# Side-chain swaps in a nanobody designed against a putative quinol monooxygenase

The target is a putative quinol monooxygenase from Mucilaginibacter, and the sequence shown may be one domain of the protein. The site spans a helical stretch, a neighboring strand and the loops beside them.

Target: MKKTNKVTVLAEYTILPGFEKEVMEAAEIVWLETLKEPGCESYFFTTRKESPNAVFCYEVFRSQAEFDQHLSADYTQDFLEKLKGKVEGGVRKTTFVEDFEHTIN

Starting nanobody: QVQLQESGGGLVQAGGSLRLSCAASGIVDEILLMAWYRQTPGKQRERIAIIFSSGSTQYVDSVKGRFTISRDDAKNTMYLQMNSLIPEDTAVYYCNLLALENGVYDIFWGRGTQVTVSS

Predicted complex (target, then binder):
């Protein structure tokens, strides 16, 4: 498998009780705006089946530069600001290694 | 806790220059981006310059060629060199930082510094 410049990120947070509607509405805004980015290849939210307040956002961008652009966007900044104090411990970022270079003999 | 402190604002005549500084104190794991915003009374804050961890920069059209954002990672300080100032640049200038702390996104704002450009 060939290594790429793509950036894959998992963002995760747990919505505190009473903030479900507000946080989900904020997530919809950032979701719809991010899908308009030319550098966004995937961007979707999902929840744990047994814990629907536990939210995951799976994100794939063409490059680090495209992910940086996404982070700088007003709607991304607004989302992170709106979630302050409404999710347990904040929004956690996990970055995955995109690919390994495979040598085939 | 990260705290941001702006300095270098003041009164300057049109055509003059100022250099703003934003010093970050406290513990962060990673600075993802830093930015300067400005705000005039009755209007929303406008981001005018941004610098990413790679060192790349972006500017709004109204300041391109006149303002230069830079950073000194050893001092955890961001700068805005403001040249060829015009009265329309009069505003409160705020620094902004997006960082990771223990893998968690966090956003910080300075308290602002006044820049006043007289005709």
């Amino acid at each position: 498998m060939k290594k790429t410049n793509k950036v894959t990120v998992l963002a995760e947070y747990t919505i505190l009780p009473g903030f479900e509607k507000e946080v989900m509405e904020a997530a919809e805004i950032v979701w719809l705006e991010t899908l308009k980015e030319p550098g966004c290849e995937s961007y979707f939210f999902t929840t744990r089946k047994e814990s629907p307040n536990a939210v995951f956002c799976y994100e794939v961008f063409r490059s680090q530069a495209e992910f940086d652009q996404h982070l700088s966007a007003d709607y991304t900044q607004d989302f992170l600001e709106k979630l302050k104090g409404k999710v347990e411990g904040g929004v956690r970022k996990t970055t995955f290694v995109e690919d390994f270079e495979h040598t085939i003999n | 806790q990260v705290q941001l402190q702006e300095s270098g604002g003041g009164l300057v005549q049109a055509g003059g220059s100022l250099r703003l500084s934003c010093a970050a104190s406290g513990i962060v794991d990673e600075i993802l981006l830093m930015a300067w915003y400005r705000q005039t009374p009755g209007k929303q804050r406008e981001r005018i310059a941004i610098i990413f961890s790679s060192g790349s920069t972006q500017y709004v059209d109204s300041v391109k060629g006149r303002f230069t954002i830079s950073r000194d990672d050893a001092k955890n300080t961001m700068y805005l060199q403001m040249n060829s100032l015009i009265p329309e640049d009069t505003a409160v200038y705020y620094c902004n930082l997006l960082a990771l702390e223990n893998g968690v996104y966090d956003i910080f704002w300075g308290r602002g510094t006044q820049v006043t450009v007289s005709s």

Residues are numbered sequentially along each chain, not by an antibody scheme. All structures are computer models, and the effects on binding are predicted from them rather than measured. Each step is compared with the working design, the best one so far.

## Step 1: Q58E

Gln58, in the binder's CDR2, hydrogen-bonds to target Gln69. The swap to glutamate is predicted to be advantageous and enters the working design. Glu58 keeps the same partner, and its charged carboxylate may accept the hydrogen bond more strongly.

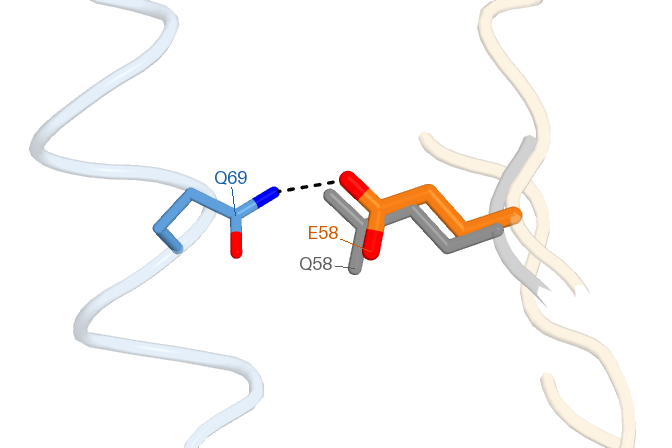
Q58E beside target Gln69, with the old side chain gray, the new one orange and target residues blue. Dashes in these pictures mark polar contacts in a single prediction; a bond that most other predictions lack is treated as absent in the text.

## Step 2: F52Q

The CDR2 ring of Phe52 rests against target Asp68 and Ser72. Glutamine here is expected to reduce affinity sharply and is not kept. It reaches the Asp68 backbone with a hydrogen bond but leaves Ser72. Binder Arg47 also stops packing against Ser72, while gaining a salt bridge to target Asp74. The new polar links apparently cannot replace the ring's broad surface.

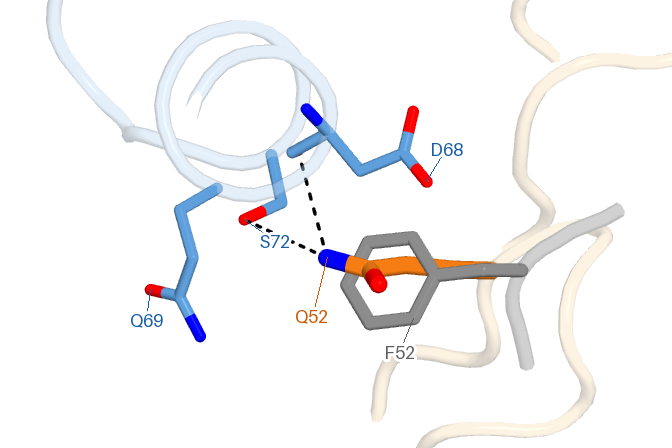
F52Q with target Asp68, Gln69 and Ser72.

## Step 3: Y105F and I107L

In CDR3, Tyr105 lies among target Leu71, Leu80, Val91 and Lys93 and pairs backbones with Val91. Ile107 contacts target Gln77, Leu80 and Glu81, and its backbone bonds to Lys84. Together the swaps are predicted to be damaging, so neither stays. Phe105 loses Leu71 and Leu107 loses Leu80, suggesting that even conservative changes can loosen this hydrophobic patch.

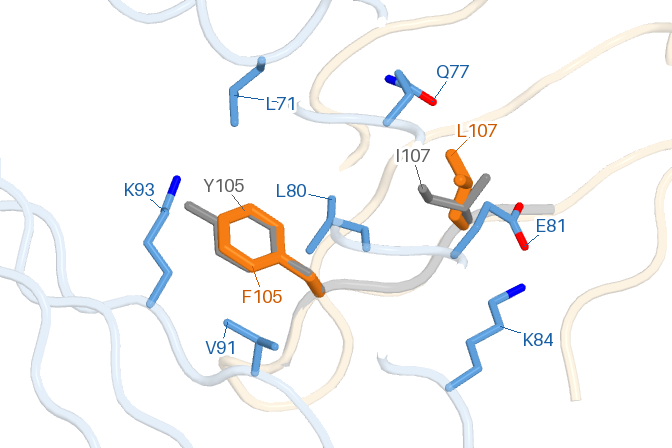
Y105F and I107L with target Leu71, Gln77, Leu80, Glu81, Val91 and Lys93.

## Step 4: L33F, I50G and V104P

Binder Leu33 in CDR1 touches target Leu71 and Ser72, Ile50 touches Ser72, and Val104 lies against Gly90 and Arg92. The combination is predicted to be severely damaging and is dropped. The model cannot place this variant reliably. Glycine removes a side chain and proline constrains the segment that pairs with the target strand, but the blame cannot be assigned.

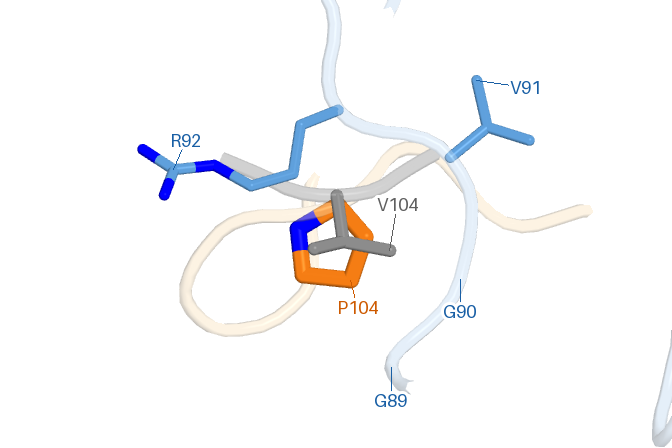
V104P with target Gly89, Gly90, Val91 and Arg92.

## Step 5: L33R and I107Y

Binder Leu33 covers target Leu71 and Ser72, while Ile107 sits against Gln77, Leu80 and Glu81. A large drop in affinity is expected, and both swaps are discarded. The new side chains only graze the target. Binder Tyr105 loses Leu71 and Trp109 loses its hydrogen bond to Glu81, although Ser54 gains one to Asp68. The longer residues probably fit the helical surface poorly.

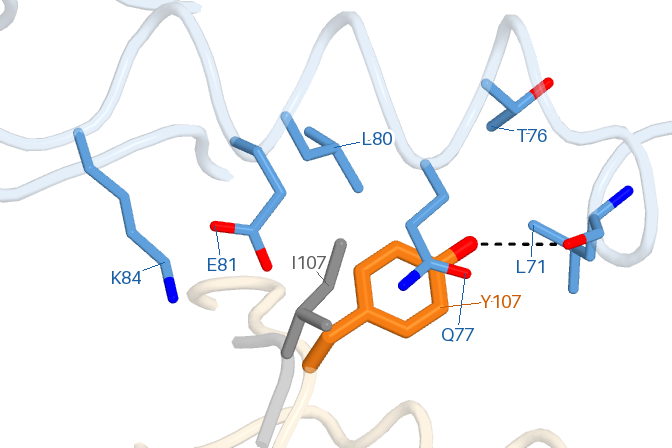
I107Y with target Gln77, Leu80, Glu81 and Lys84.

## Step 6: L33F and G103D

Binder Leu33 contacts target Leu71 and Ser72, and Gly103 pairs backbones with Lys93. This pair is expected to enhance affinity and is carried forward. Phe33 extends to Gln77, and Asp103 preserves the backbone bond. Binder Tyr37 now hydrogen-bonds to Asp74 and Gln77, and Asn96 to Gln77, while Leu32 eases off Leu71 and Ile107 off Leu80. Better seating against the helices may explain the gain, though neither swap is isolated.

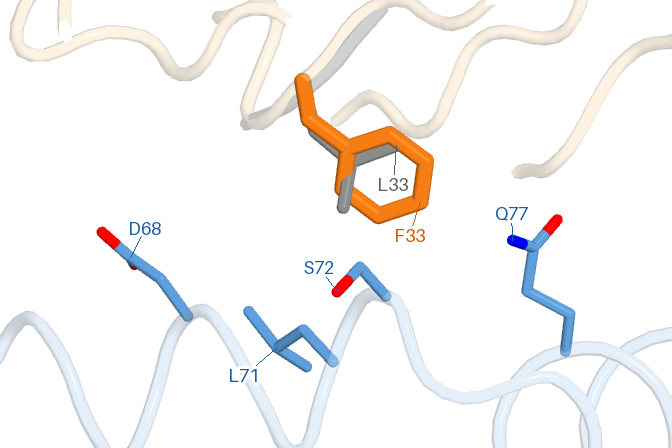
L33F with target Asp68, Leu71, Ser72 and Gln77.

## Step 7: L98F, D103G and D106E

Within CDR3, Leu98 touches target Leu71, Asp103 pairs with the Lys93 backbone, and Asp106 brushes Lys84. The three swaps are predicted to be damaging and are set aside. Phe98 adds Leu80, Gly103 keeps the pairing, and Glu106 has no lasting partner. Binder Phe33 loses Gln77 and Tyr37 loses its bonds to Asp74 and Gln77, perhaps because the new ring crowds its neighbors.

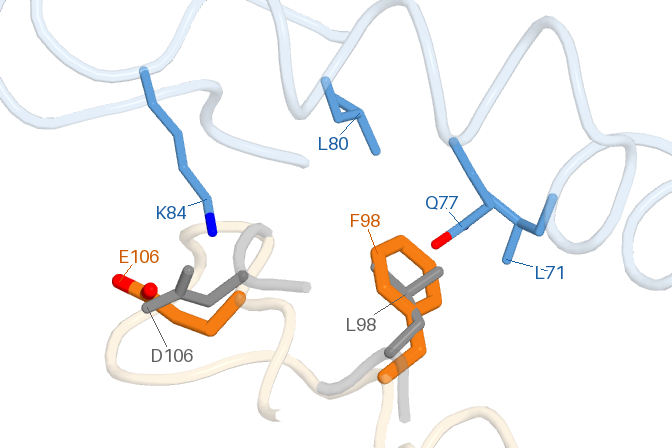
L98F and D106E with target Leu71, Gln77, Leu80 and Lys84.

## Step 8: E58W and D103E

Binder Glu58 bonds to target Gln69, and Asp103 to the Lys93 backbone. Affinity is expected to fall, leaving the working design unchanged. Glu103 adds a salt bridge to Arg92, but Trp58 makes no stable contact. Losing the Gln69 bond may cost more than the salt bridge returns.

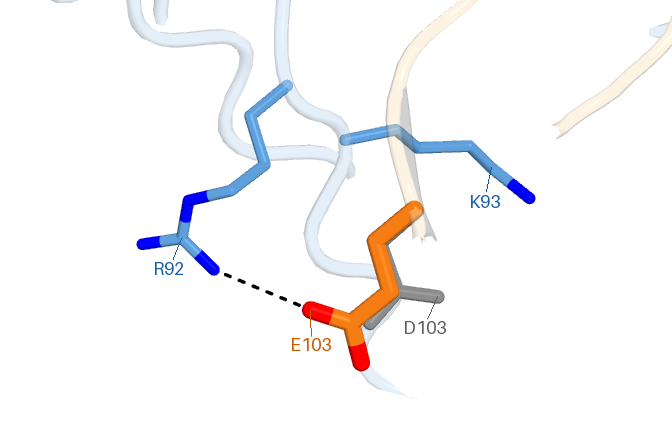
D103E with target Arg92 and Lys93.

## Step 9: F33Y and I107P

Binder Phe33 lies over target Leu71, Ser72 and Gln77, while Ile107 meets Gln77 and Glu81 and bonds to Lys84. The pair is predicted to be highly damaging and is rejected. Tyr33 hydrogen-bonds to Gln77, Pro107 shifts from Gln77 toward Leu80 and Lys84, and binder Asp103 gains a salt bridge to Arg92. These contacts do not explain the loss; proline may strain the loop.

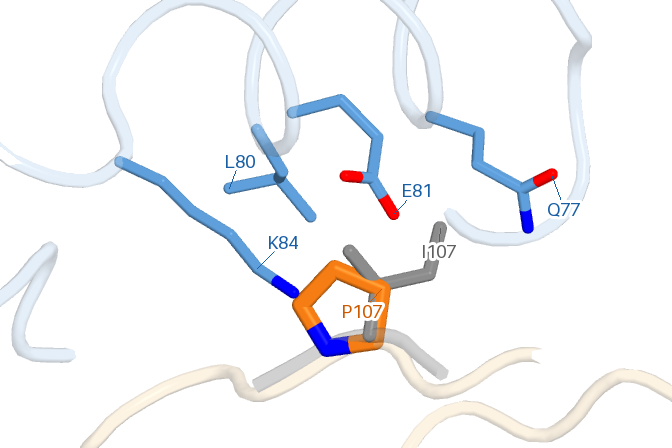
I107P with target Gln77, Leu80, Glu81 and Lys84.

## Step 10: Y105D

The binder's Tyr105 ring nestles among target Leu71, Leu80, Val91 and Lys93. Aspartate alone is expected to reduce affinity greatly and is not adopted. It forms a salt bridge with Arg92 and a hydrogen bond with Thr94, but the ring's packing disappears. The backbone pairing also slips, so that Asp105 pairs with Arg92 instead of Val91, and binder Asp103 with Thr94. The ring likely both covers the hydrophobic patch and holds CDR3 in register.

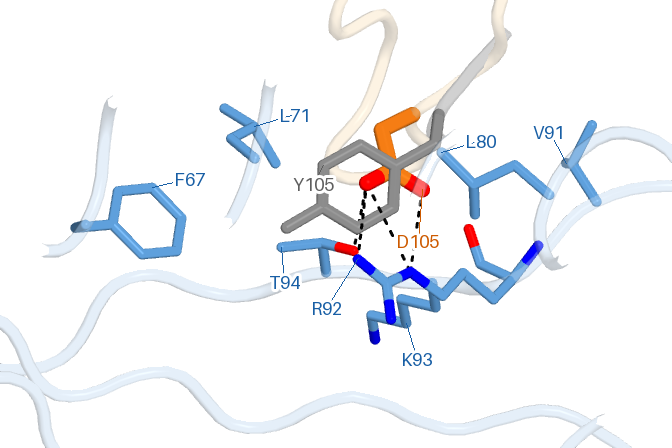
Y105D with target Leu71, Leu80, Val91, Arg92, Lys93 and Thr94.

## Step 11: L32Y, D103Y and V104T

Binder Leu32 skims target Leu71, Asp103 pairs with Lys93, and Val104 contacts Gly90 and Arg92. The set is predicted to be damaging and goes no further. Tyr32 gains contacts with Leu71 and Lys93, Tyr103 keeps the pairing, and binder Asp106 forms a salt bridge with Lys84. However, Thr104 loses Arg92, as does the backbone of binder Asn102. A weaker hold on the strand may outweigh the gains.

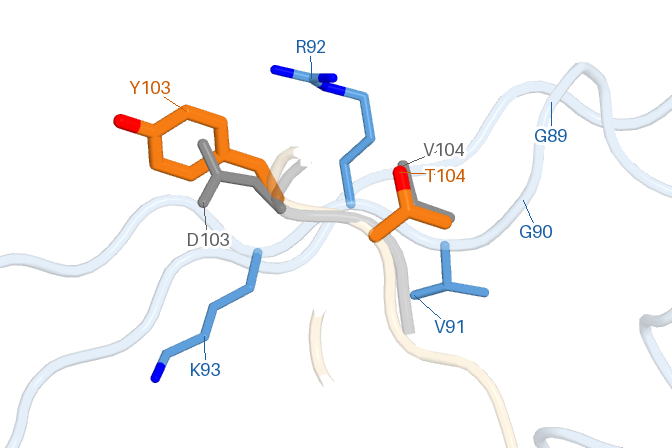
V104T and D103Y with target Gly90, Val91, Arg92 and Lys93.

## Step 12: F52V and Y105F

Binder Phe52 covers target Asp68 and Ser72, and Tyr105 spans Leu71, Leu80, Val91 and Lys93. Changing both is predicted to be severely damaging, and the working design stands. No trustworthy placement of the binder emerges. Trimming two separate anchors at once may leave too little to fix its orientation.

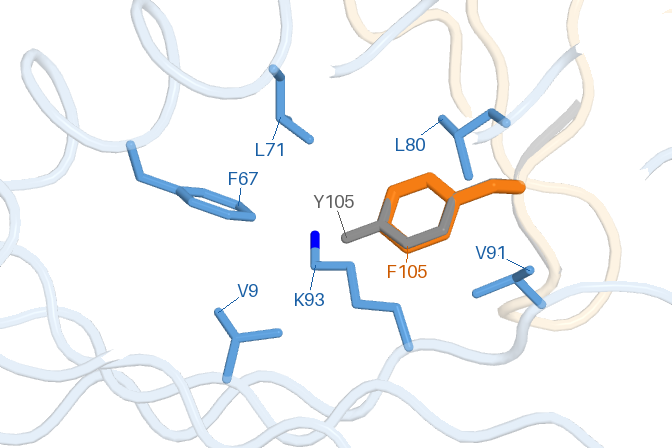
Y105F with target Leu71, Leu80, Val91 and Lys93.

## Step 13: F33D and F52K

The binder's Phe33 and Phe52 flank target Ser72, the former also touching Leu71 and Gln77 and the latter Asp68. These swaps are expected to reduce affinity steeply and are abandoned. Asp33 holds only a hydrogen bond to Ser72, and Lys52 makes glancing contact. Binder Tyr37 loses Asp74, which now pairs with Arg47, and Asn96 loses Gln77. Charged groups seem poor substitutes for rings lying against this surface.

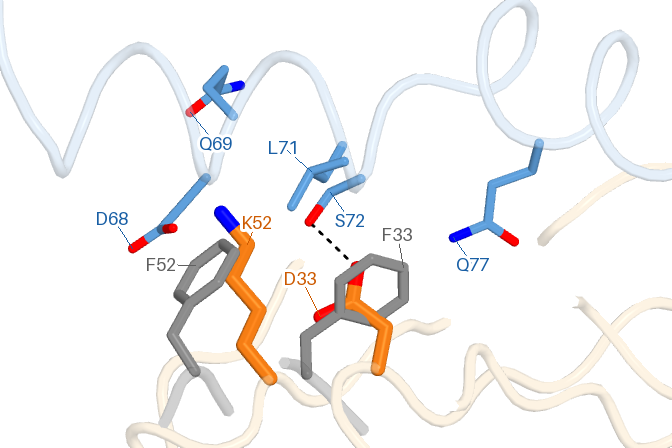
F33D and F52K with target Asp68, Gln69, Leu71, Ser72 and Gln77.

## Step 14: I50L and L100P

Binder Ile50 now only grazes target Ser72, while Leu100 leans on Lys93. The prediction is again for heavy damage, so neither swap is retained. Leu50 remains marginal and Pro100 has no consistent contact. Despite some new contacts elsewhere, binder Tyr105 loses Leu80 and Tyr37 loses Asp74, hinting that proline reshapes CDR3.

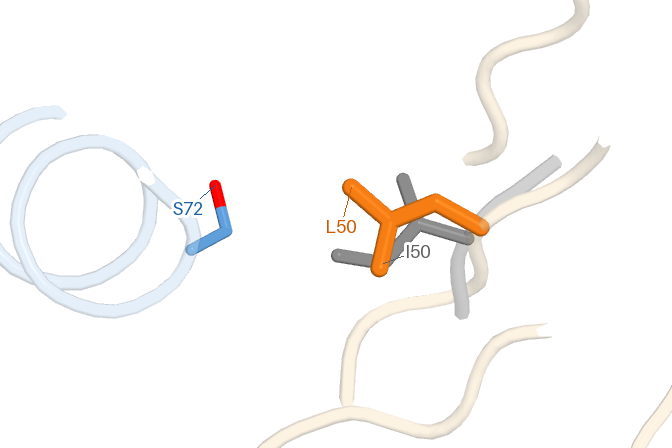
I50L beside target Ser72.

## Step 15: L32G, Y105S and I107V

Binder Leu32 brushes target Leu71, Tyr105 fills the patch around Leu71, Leu80 and Val91, and Ile107 contacts Gln77 and Glu81. Shrinking all three is expected to reduce affinity substantially, and the variant is dropped. Val107 keeps its partners and adds Leu80, but Gly32 loses touch and Ser105 gives up both the ring's packing and the Val91 pairing. As in step 10, the missing ring is the likely cause.

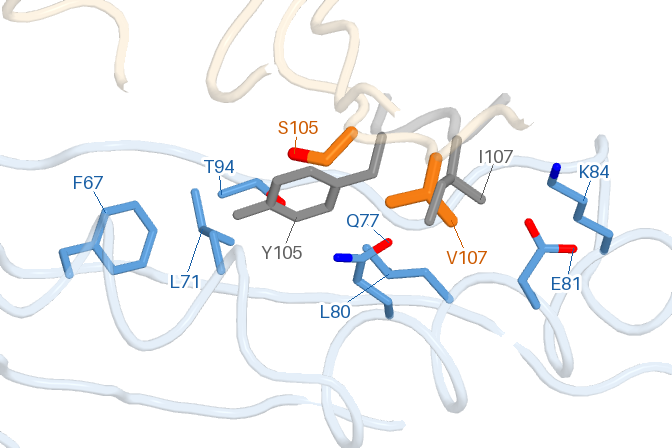
I107V and Y105S with target Leu71, Gln77, Leu80, Glu81 and Lys84.

## Step 16: V104R

Binder Val104 sits against target Gly90 and Arg92. Arginine by itself is predicted to be strongly damaging and is not kept. It contacts Gly89, Val91 and Arg92 and bonds to the Gly89 backbone, but binder Asn102 loses its backbone bond to Arg92. A positive charge beside Arg92 is probably unfavorable, and valine's branched shape better suits an extended strand.

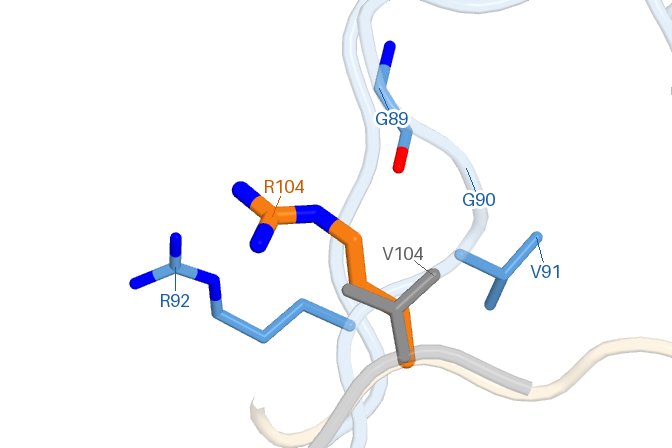
V104R with target Gly89, Gly90, Val91 and Arg92.

## Step 17: M34Q, L98M and V104I

Binder Met34 has no persistent target contact, Leu98 touches Leu71, and Val104 meets Gly90 and Arg92. The trio is predicted to be advantageous and joins the working design. Gln34 stays out of the interface, Met98 adds Leu80, Ile104 adds Val91, and binder Ile107 regains Leu80. Fuller hydrophobic packing with the hydrogen bonds intact is a plausible reason, although the credit cannot be divided.

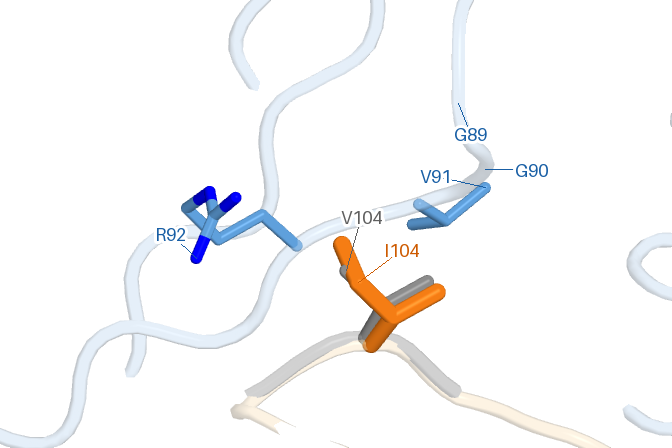
V104I with target Gly89, Gly90, Val91 and Arg92.

## Step 18: N96T, D103T and Y105N

Binder Asn96 bonds to target Gln77, Asp103 pairs with Lys93, and Tyr105 occupies the hydrophobic patch. A major loss of affinity is expected, and the swaps are rejected. The model finds no dependable binding arrangement. Removing the Tyr105 ring could suffice, though the other swaps may contribute.

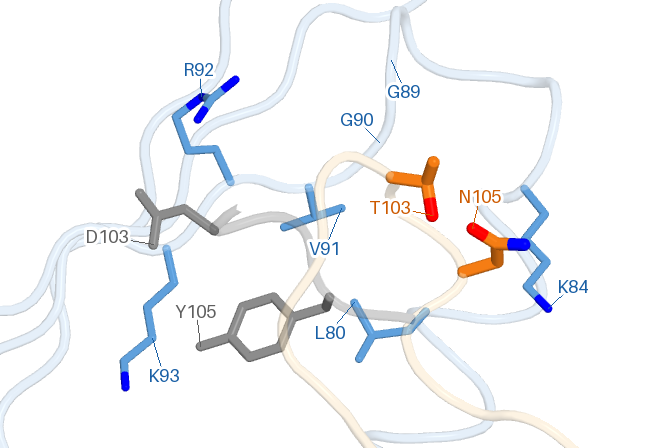
Y105N and D103T, laid onto the earlier design's pose, with target Leu80, Val91, Arg92 and Lys93.

## The resulting design

The best design comes from step 17 and carries L33F, M34Q, Q58E, L98M, G103D and V104I. It is predicted to bind far better than the starting nanobody, and its interface is modelled with confidence.

Final nanobody: QVQLQESGGGLVQAGGSLRLSCAASGIVDEILFQAWYRQTPGKQRERIAIIFSSGSTEYVDSVKGRFTISRDDAKNTMYLQMNSLIPEDTAVYYCNLMALENDIYDIFWGRGTQVTVSS

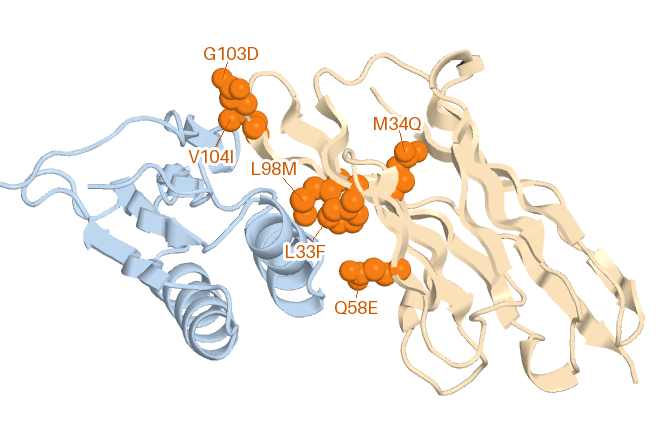
The final complex, with the target pale blue, the binder pale orange and side chains that differ from the start as orange spheres.

## What the target wants

The predictions favor hydrophobic cover over target Leu71, Leu80 and Val91, supplied by tyrosine at binder position 105, with methionine at 98 and isoleucine at 107. Along the target strand, they favor backbone bonds from binder positions 102, 103 and 105, a branched nonpolar residue at 104, and leucine at 100 against Lys93.

Around target Ser72, the favored binder has phenylalanines at 33 and 52, supported by Arg47. Polar partners complete the interface: binder Glu58 for Gln69, Tyr37 for Asp74 and Gln77, Asn96 for Gln77, and Trp109 for Glu81.

The predictions disfavor trading the binder's aromatic anchors for small or charged residues and placing arginine at 104. Prolines in CDR3 also fare badly, though they appear only alongside other swaps. A new salt bridge is not expected to compensate for lost packing or a disturbed strand pairing.